Side-chain swaps in a minibinder against a Chryseobacterium AraC family regulator

The target is an AraC family transcriptional regulator from Chryseobacterium, possibly a single domain of it.

Target sequence: MNKLHEMRNENSFSSFMGLIEILQILAQSDEVKELNTEDTRIKWFLNDKIRMGTIYDYIHENYDKAPNVNVIAENVNLSTPAFCRYFKKQTNMTFTDFVNNYRINQAKLLLLQNAVITEVGFQVGFESLSYFNKLFKKYIGETPSAFKKKHLSKIAN

Starting binder: PSVEEVERVGLEFFLAFVAGNKKKMKEIYPILKRYIEEWVEENKGKISPPLADAMKDMLDVSRKVIKGEADSSELSRALLRLEFFFRYFLHSQ

Predicted complex (target, then binder):
């Protein structure tokens, strides 16, 4: 919430942040809960919010290790096949694709902090430098080397 | 549109949705749609494709709920997907 609040002072980005923040507050509001305490819409929303939050937290905390789809499925009381269908339905991405994308974006942030290119792929959980380079180019649009050179030379100026 | 205007429009739309007030949702929807579409265009190079898709899907599902072509659970799911990818977007900055 502090990061959301700090970003609210930016133009149109802050306006959209405000909308999302309001939706989150209303989902947890006692006033809204009182209006719809027996309404299944609020109950389903809150239950799915908890599940989606659990899934996100697991990925955030474990992306750089070997995240196990069987573990997260168990944590949200689903069979592994049911979890995979649920995650795909909710995010339009497979679990594997999302984790890889998450790792690449974390690698991007590390490269902006001058991390060593040959090490960053392993730091974010890849087991192969060639696979890391392939996915980085796929998701970021340029090689890790080109990305680091372009953005760090801008900082040095 | 100001941050306060976007927040007020979003609040009124969500409250109408929770209350099942489709008439009120229909009145607010064009304004909400315009604000979100303008934001997506202004931030085209900053936002991730999944977040942009989640915002547009939320608008499409909202329209369908207003017209009776989708149920309220579909909009609830669209809102959660939007929240998920917005949180992801924040952690990617």
């Amino acid at each position: 919430m502090n990061k959301l609040h700090e970003m609210r002072n930016e133009n149109s980005f802050s306006s959209f942040m405000g909308l999302i923040e309001i939706l989150q507050i209303l989902a947890q509001s006692d006033e809204v809960k009182e209006l719809n305490t027996e309404d299944t819409r609020i109950k389903w929303f809150l239950n799915d919010k908890i599940r989606m939050g659990t899934i996100y937290d697991y990925i955030h905390e474990n992306y750089d290790k070997a995240p196990n789809v069987n573990v997260i499925a168990e944590n949200v009381n689903l069979s592994t096949p049911a979890f995979c269908r649920y995650f795909k339905k909710q995010t339009n991405m497979t679990f594997t694709d999302f984790v890889n994308n998450y790792r690449i974006n974390q690698a991007k942030l590390l490269l902006l902090q001058n991390a060593v290119i040959t090490e960053v792929g392993f730091q974010v959980g890849f087991e192969s430098l060639s696979y890391f380079n392939k996915l980085f180019k796929k998701y970021i649009g340029e090689t890790p080397s080109a990305f680091k050179k372009k953005h760090l030379s801008k900082i040095a100026n | 549109p100001s941050v306060e205007e976007v927040e007020r429009v979003g609040l009124e739309f969500f409250l109408a949705f929770v209350a099942g007030n489709k008439k009120k949702m229909k009145e607010i929807y064009p304004i909400l749609k315009r604000y979100i579409e303008e934001w997506v265009e202004e931030n085209k190079g900053k936002i991730s494709p999944p977040l942009a898709d989640a915002m547009k899907d939320m608008l499409d599902v909202s329209r369908k709920v207003i017209k009776g072509e989708a149920d309220s659970s579909e909009l609830s799911r669209a809102l959660l997907r939007l929240e998920f990818f917005f949180r992801y977007f924040l952690h990617s900055q």

Nothing here is measured in a lab: every structure and every outcome is a computed prediction.

The first variant changes glutamate 42 to leucine in the binder's second helix, where the glutamate hydrogen-bonds to target Ser12. The swap appears to have no effect on predicted binding. Leucine makes no steady contact, and binder Trp39 and Phe89 lose contacts around target Ser12 and Phe13, so the glutamate's bond seems dispensable. The starting binder remains the working design.

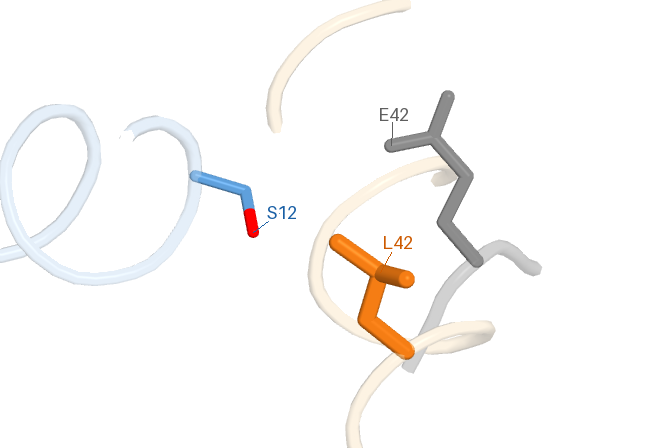
Glutamate 42 to leucine beside target Ser12, with the old side chain gray, the new one orange and target residues blue. Here and below, any dashes link polar atoms that lie close in one sampled model; some don't hold up in repeat predictions, and the text doesn't count them.

Next comes phenylalanine 85 to tyrosine in the fourth helix, where the ring rests against target Thr91, Met93 and Phe98. With this swap, modelled contact with the target should strengthen. Tyrosine still packs against Thr91 and Phe98 and adds a hydrogen bond to the Thr91 backbone. Its hydroxyl probably accounts for the gain, although the Met93 contact and some packing elsewhere drop away. Tyr85 enters the working design.

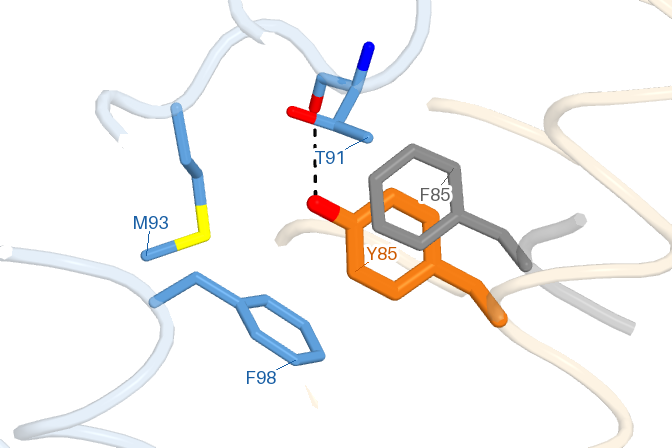
Phenylalanine 85 to tyrosine, with target Thr91, Met93 and Phe98.

A double variant pairs glutamate 4 to glutamine with tyrosine 88 to phenylalanine. Glu4, in the first helix, has no steady target contact. Tyr88, in the fourth, packs against target Phe98 and Tyr102 and hydrogen-bonds to Asn101, Asn105 and the backbone of Asn101 and Tyr102. If the binder takes on both, its predicted engagement will likely be severely impaired. Gln4 finds no partner, while Phe88 lies against target Tyr56, Ile59, Phe98 and Tyr102 without the hydrogen bonds. The binder shifts, and its Arg87 loses a salt bridge to target Asp57. The missing hydroxyl is a plausible cause, but this variant cannot separate the swaps. Neither is kept.

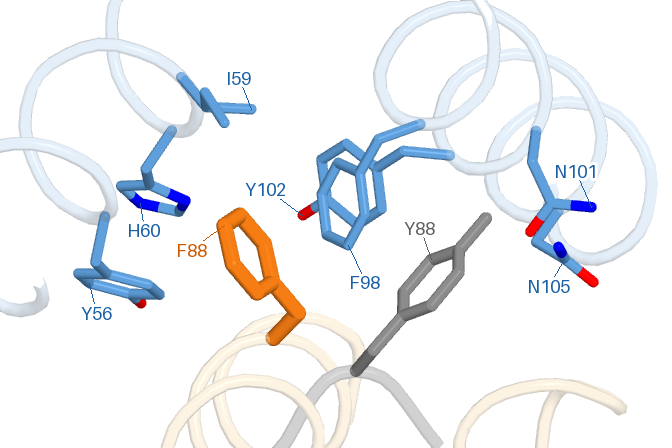
Tyrosine 88 to phenylalanine, with target Tyr56, Ile59, His60, Phe98, Asn101, Tyr102 and Asn105.

Arginine 77 to threonine alters a fourth-helix residue that leans on target Lys89 and Gln90, close to the lysine's like charge. The swap appears to impair predicted binding. Threonine reaches only Gln90, so lost packing may outweigh relief from repulsion in this design. Arg77 stays.

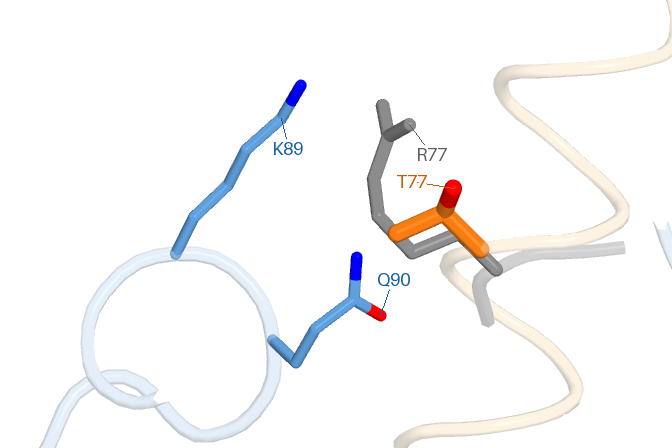
Arginine 77 to threonine, with target Lys89 and Gln90.

Glutamate 4 to glutamine now accompanies histidine 91 to aspartate. Glu4 has no steady partner, while His91, at the end of the fourth helix, hydrogen-bonds to target Tyr56 and packs against Tyr56 and His60. When both are applied, modelled contact should strengthen. Asp91 keeps the hydrogen bond without the packing, binder Tyr88 gains contact with target Tyr56, and Gln4 stays off the interface. A smaller neighbour may let Tyr88 settle in, though neither swap can be credited alone. Both join the working design.

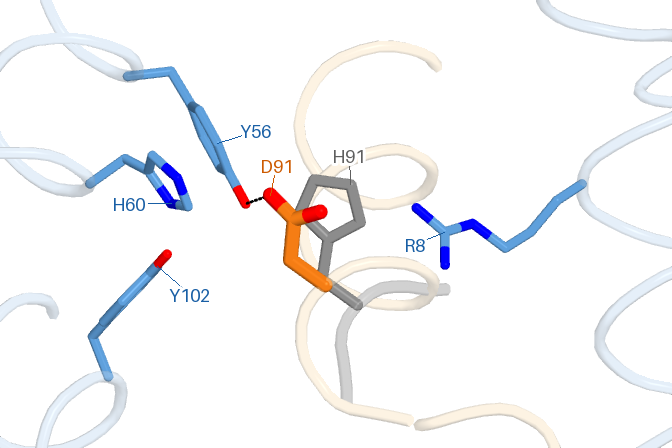
Histidine 91 to aspartate, with target Arg8, Tyr56, His60 and Tyr102.

Tyrosine 88 to phenylalanine is then tried by itself. The tyrosine now packs against target Tyr56, Phe98, Asn101 and Tyr102 and retains its hydrogen bonds to Asn101, Tyr102 and Asn105. With this swap, the binder's predicted engagement will likely be greatly impaired. Phenylalanine packs among the aromatic residues but forms none of those bonds. Binder Arg87 again loses target Asp57, and binder Asp91 loses its bond to target Tyr56. Since only a hydroxyl is removed, that group appears to anchor this end of the helix. Tyr88 stays.

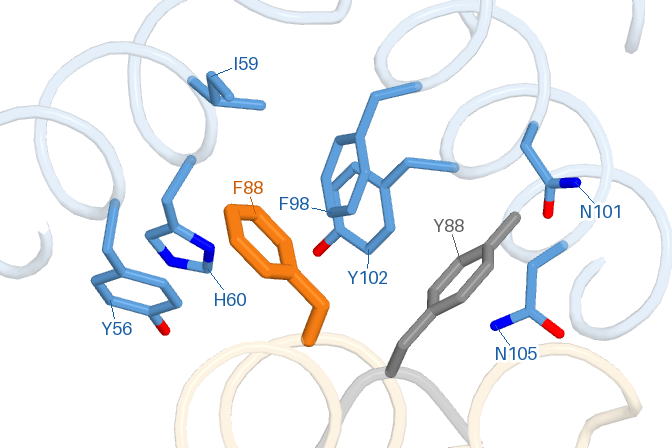
Tyrosine 88 to phenylalanine, with target Tyr56, Ile59, His60, Phe98, Asn101, Tyr102 and Asn105.

Glutamate 12 to methionine changes a first-helix residue with no steady target contact. It appears to leave predicted binding as it is. Methionine finds no partner either, which probably explains the indifference, and the swap is not adopted.

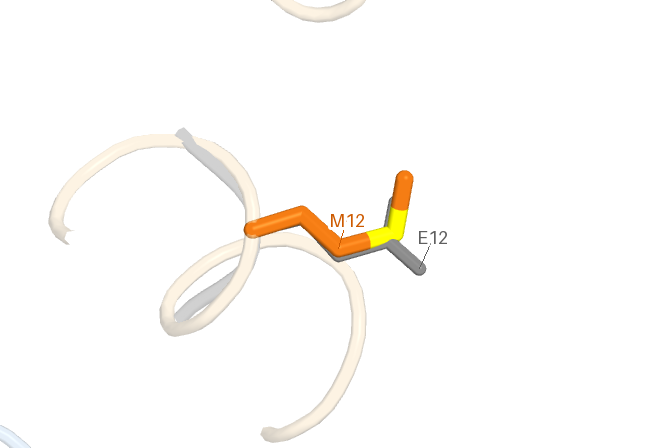
Glutamate 12 to methionine, with the old binder laid onto the new pose and no target residue near enough to draw.

The next variant combines tyrosine 85 to proline with aspartate 91 to arginine. Tyr85 bonds to the backbone of target Thr91 and packs against Thr91 and Phe98, and Asp91 bonds to target Tyr56. When these are applied, modelled contact should weaken sharply. The binder can no longer be placed reliably. Proline removes the ring and tends to disrupt helices, while arginine reverses a charge, so either or both could be responsible. Both are dropped.

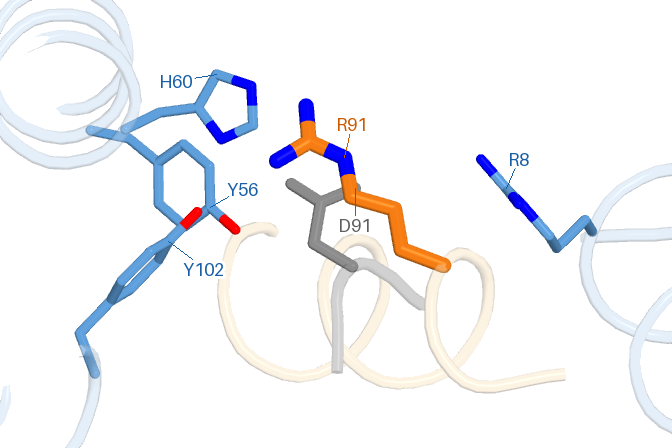
Aspartate 91 to arginine, with the variant laid onto the earlier design's pose beside target Arg8, Tyr56, His60 and Tyr102.

Arginine 77 to lysine is paired with phenylalanine 89 to isoleucine, both in the fourth helix. Arg77 lies against target Lys89 and Gln90, and Phe89 against target Met7. If the binder takes on the pair, its predicted engagement will likely be heavily impaired. No dependable arrangement emerges, so there are no new contacts to read. Isoleucine may fill the ring's space poorly, but the lysine could also contribute. The working design is unchanged.

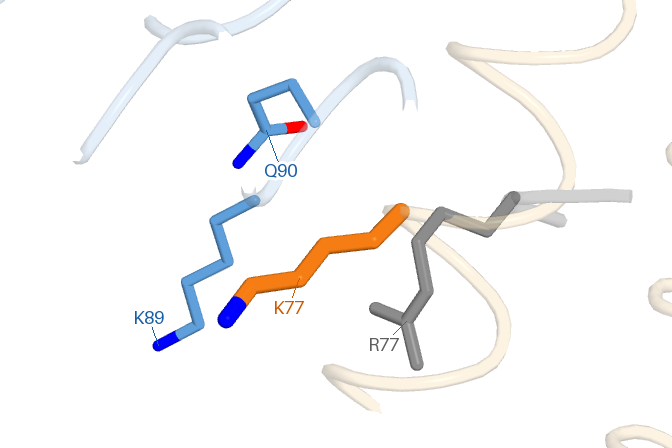
Arginine 77 to lysine, with target Lys89 and Gln90.

Arginine 77 to threonine returns, now in a binder carrying Gln4 and Asp91, with the arginine still against target Lys89 and Gln90. This time it appears to have no effect on predicted binding. Threonine again touches only Gln90, and binder Leu82 gains packing against target Met17. That may offset the loss, and the arginine's value seems to depend on the rest of the design. Arg77 is retained.

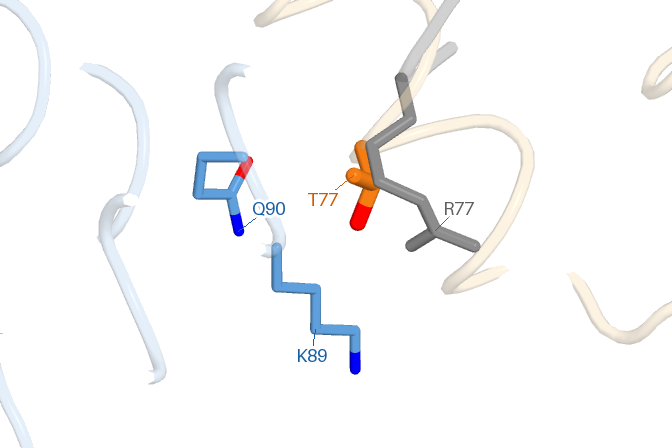
Arginine 77 to threonine, with target Lys89 and Gln90.

Serine 76 to isoleucine changes a fourth-helix residue that only grazes target Phe45. With this swap, modelled contact should weaken drastically. The prediction settles on no trustworthy placement. A bulky, branched side chain may not fit where serine does, though no contacts are available to confirm this. Ser76 stays.

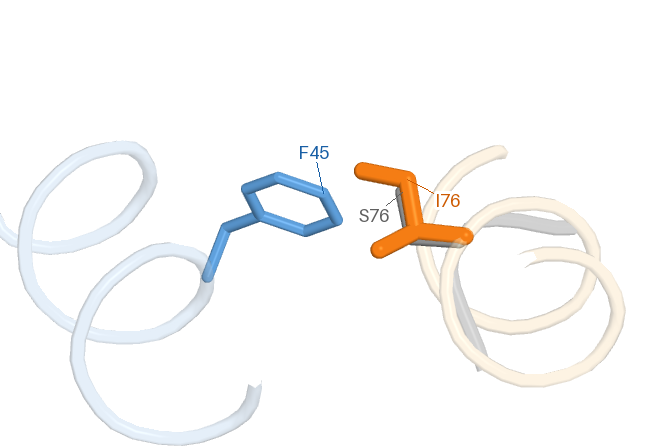
Serine 76 to isoleucine, with the variant laid onto the earlier design's pose beside target Phe45.

Glutamate 7 to lysine comes together with tyrosine 88 to histidine. Glu7, in the first helix, brushes target Ser15, and Tyr88 holds its packing and hydrogen bonds around target Asn101, Tyr102 and Asn105. If the binder takes on both, its predicted engagement will likely be preserved. Lys7 packs against target Gly18 and Ile22 and forms a salt bridge with Glu21. His88 keeps a bond to target Asn101, packs against Phe98, Tyr102 and Asn105, and makes a backbone hydrogen bond with Tyr56. A polar ring may partly replace tyrosine, or the new salt bridge may mask a cost. Neither swap is carried forward.

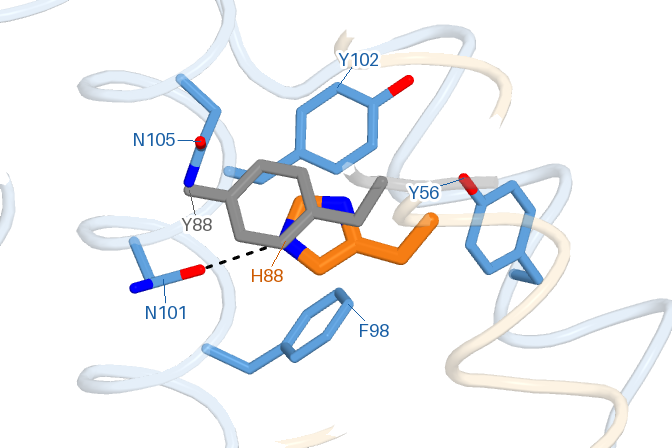
Tyrosine 88 to histidine, with target Tyr56, Phe98, Asn101, Tyr102 and Asn105.

Arginine 81 to lysine alters a fourth-helix residue that hydrogen-bonds to the backbone of target Lys89 and Gln90. The swap appears to impair predicted binding. Lysine lies against target Gln90 and Thr91 without those bonds, and the binder shifts, bringing its Glu83 near the like-charged target Glu21. Arginine's broad guanidinium group probably reaches backbone oxygens better than a lone amine does. Arg81 stays.

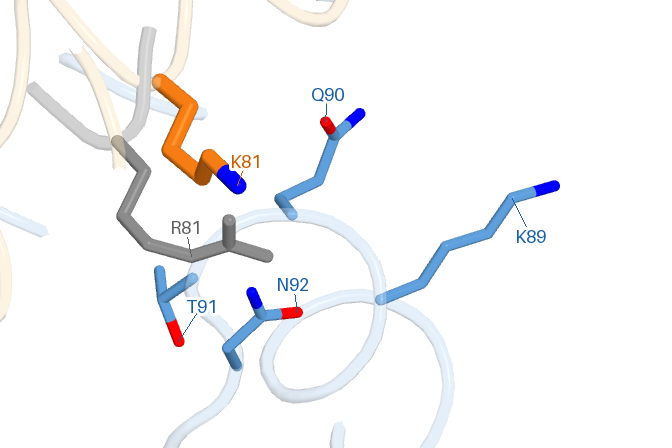
Arginine 81 to lysine, with target Lys89, Gln90, Thr91 and Asn92.

Valine 3 to isoleucine enlarges a first-helix residue that has no steady target contact in the working design. When it is applied, modelled contact should weaken severely. The binder's position becomes uncertain, and the contacts do not explain why so small a change costs so much. Val3 stays.

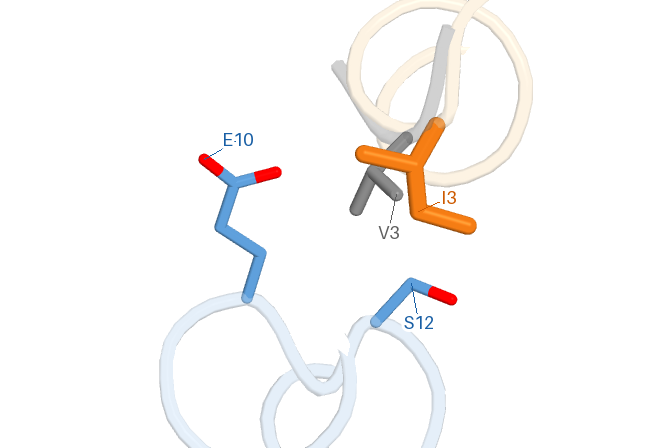
Valine 3 to isoleucine, with the variant laid onto the earlier design's pose beside target Glu10 and Ser12.

Leucine 11 to lysine changes a first-helix residue that only skims target Leu19. If the binder takes on this swap, its predicted engagement will likely be enhanced. Lysine packs against target Leu26 and forms a salt bridge with Glu31. It probably suits this spot because its carbon chain covers a nonpolar surface while its charged tip reaches an acid. Lys11 joins the working design.

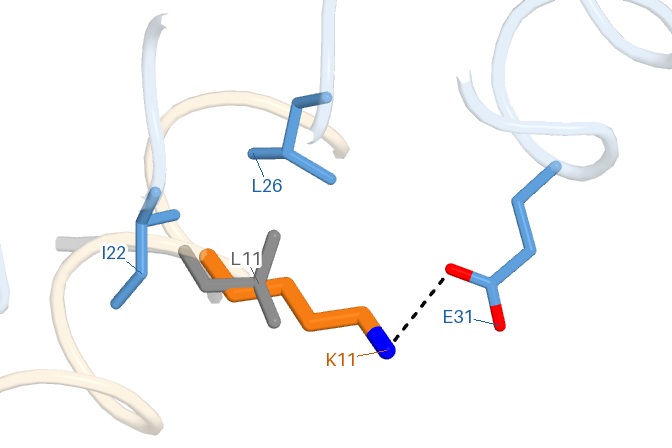
Leucine 11 to lysine, with the old binder laid onto the new pose beside target Ile22, Leu26 and Glu31.

The best design overall carries Gln4, Lys11, Tyr85 and Asp91. It is predicted to bind far better than the starting binder, with a confidently modelled interface.

Final binder: PSVQEVERVGKEFFLAFVAGNKKKMKEIYPILKRYIEEWVEENKGKISPPLADAMKDMLDVSRKVIKGEADSSELSRALLRLEFYFRYFLDSQ

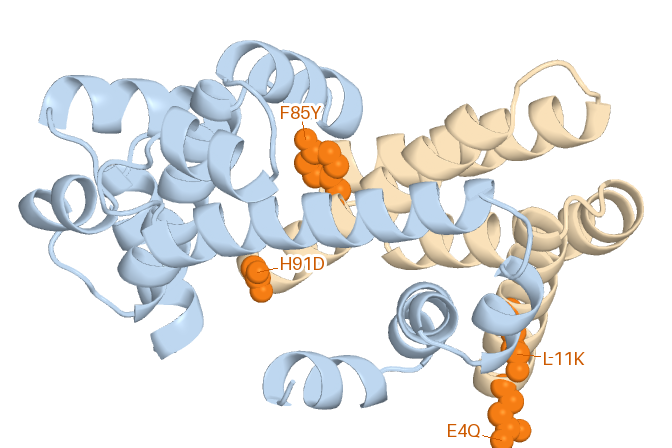
The whole final complex, with the target pale blue, the binder pale orange and side chains that differ from the start as orange spheres.

The predictions favor a binder whose fourth helix presents aromatic rings able to hydrogen-bond: Tyr88 toward target Asn101, Tyr102 and Asn105, and Tyr85 toward the Thr91 backbone. They also favor arginine over lysine at binder position 81, lysine at 11 near target Glu31, and aspartate at 91 beside target Tyr56, the last supported only together with Gln4.

Positions left unvaried supply much of the remaining modelled interface. Binder Phe84 packs against target Met52, Tyr56 and Phe98, Trp39 and Phe86 cover target Phe13 and Phe16, and Phe14 and Leu79 meet target Leu23 and Phe45. Binder Glu83 and Arg87 form salt bridges with target Lys49 and Asp57.

Binder positions 12 and 42 tolerate the swaps tried, while threonine at 77 is neutral at best. The predictions disfavor phenylalanine at 88, isoleucine at 3 or 76, and the pairs Pro85 with Arg91 and Lys77 with Ile89.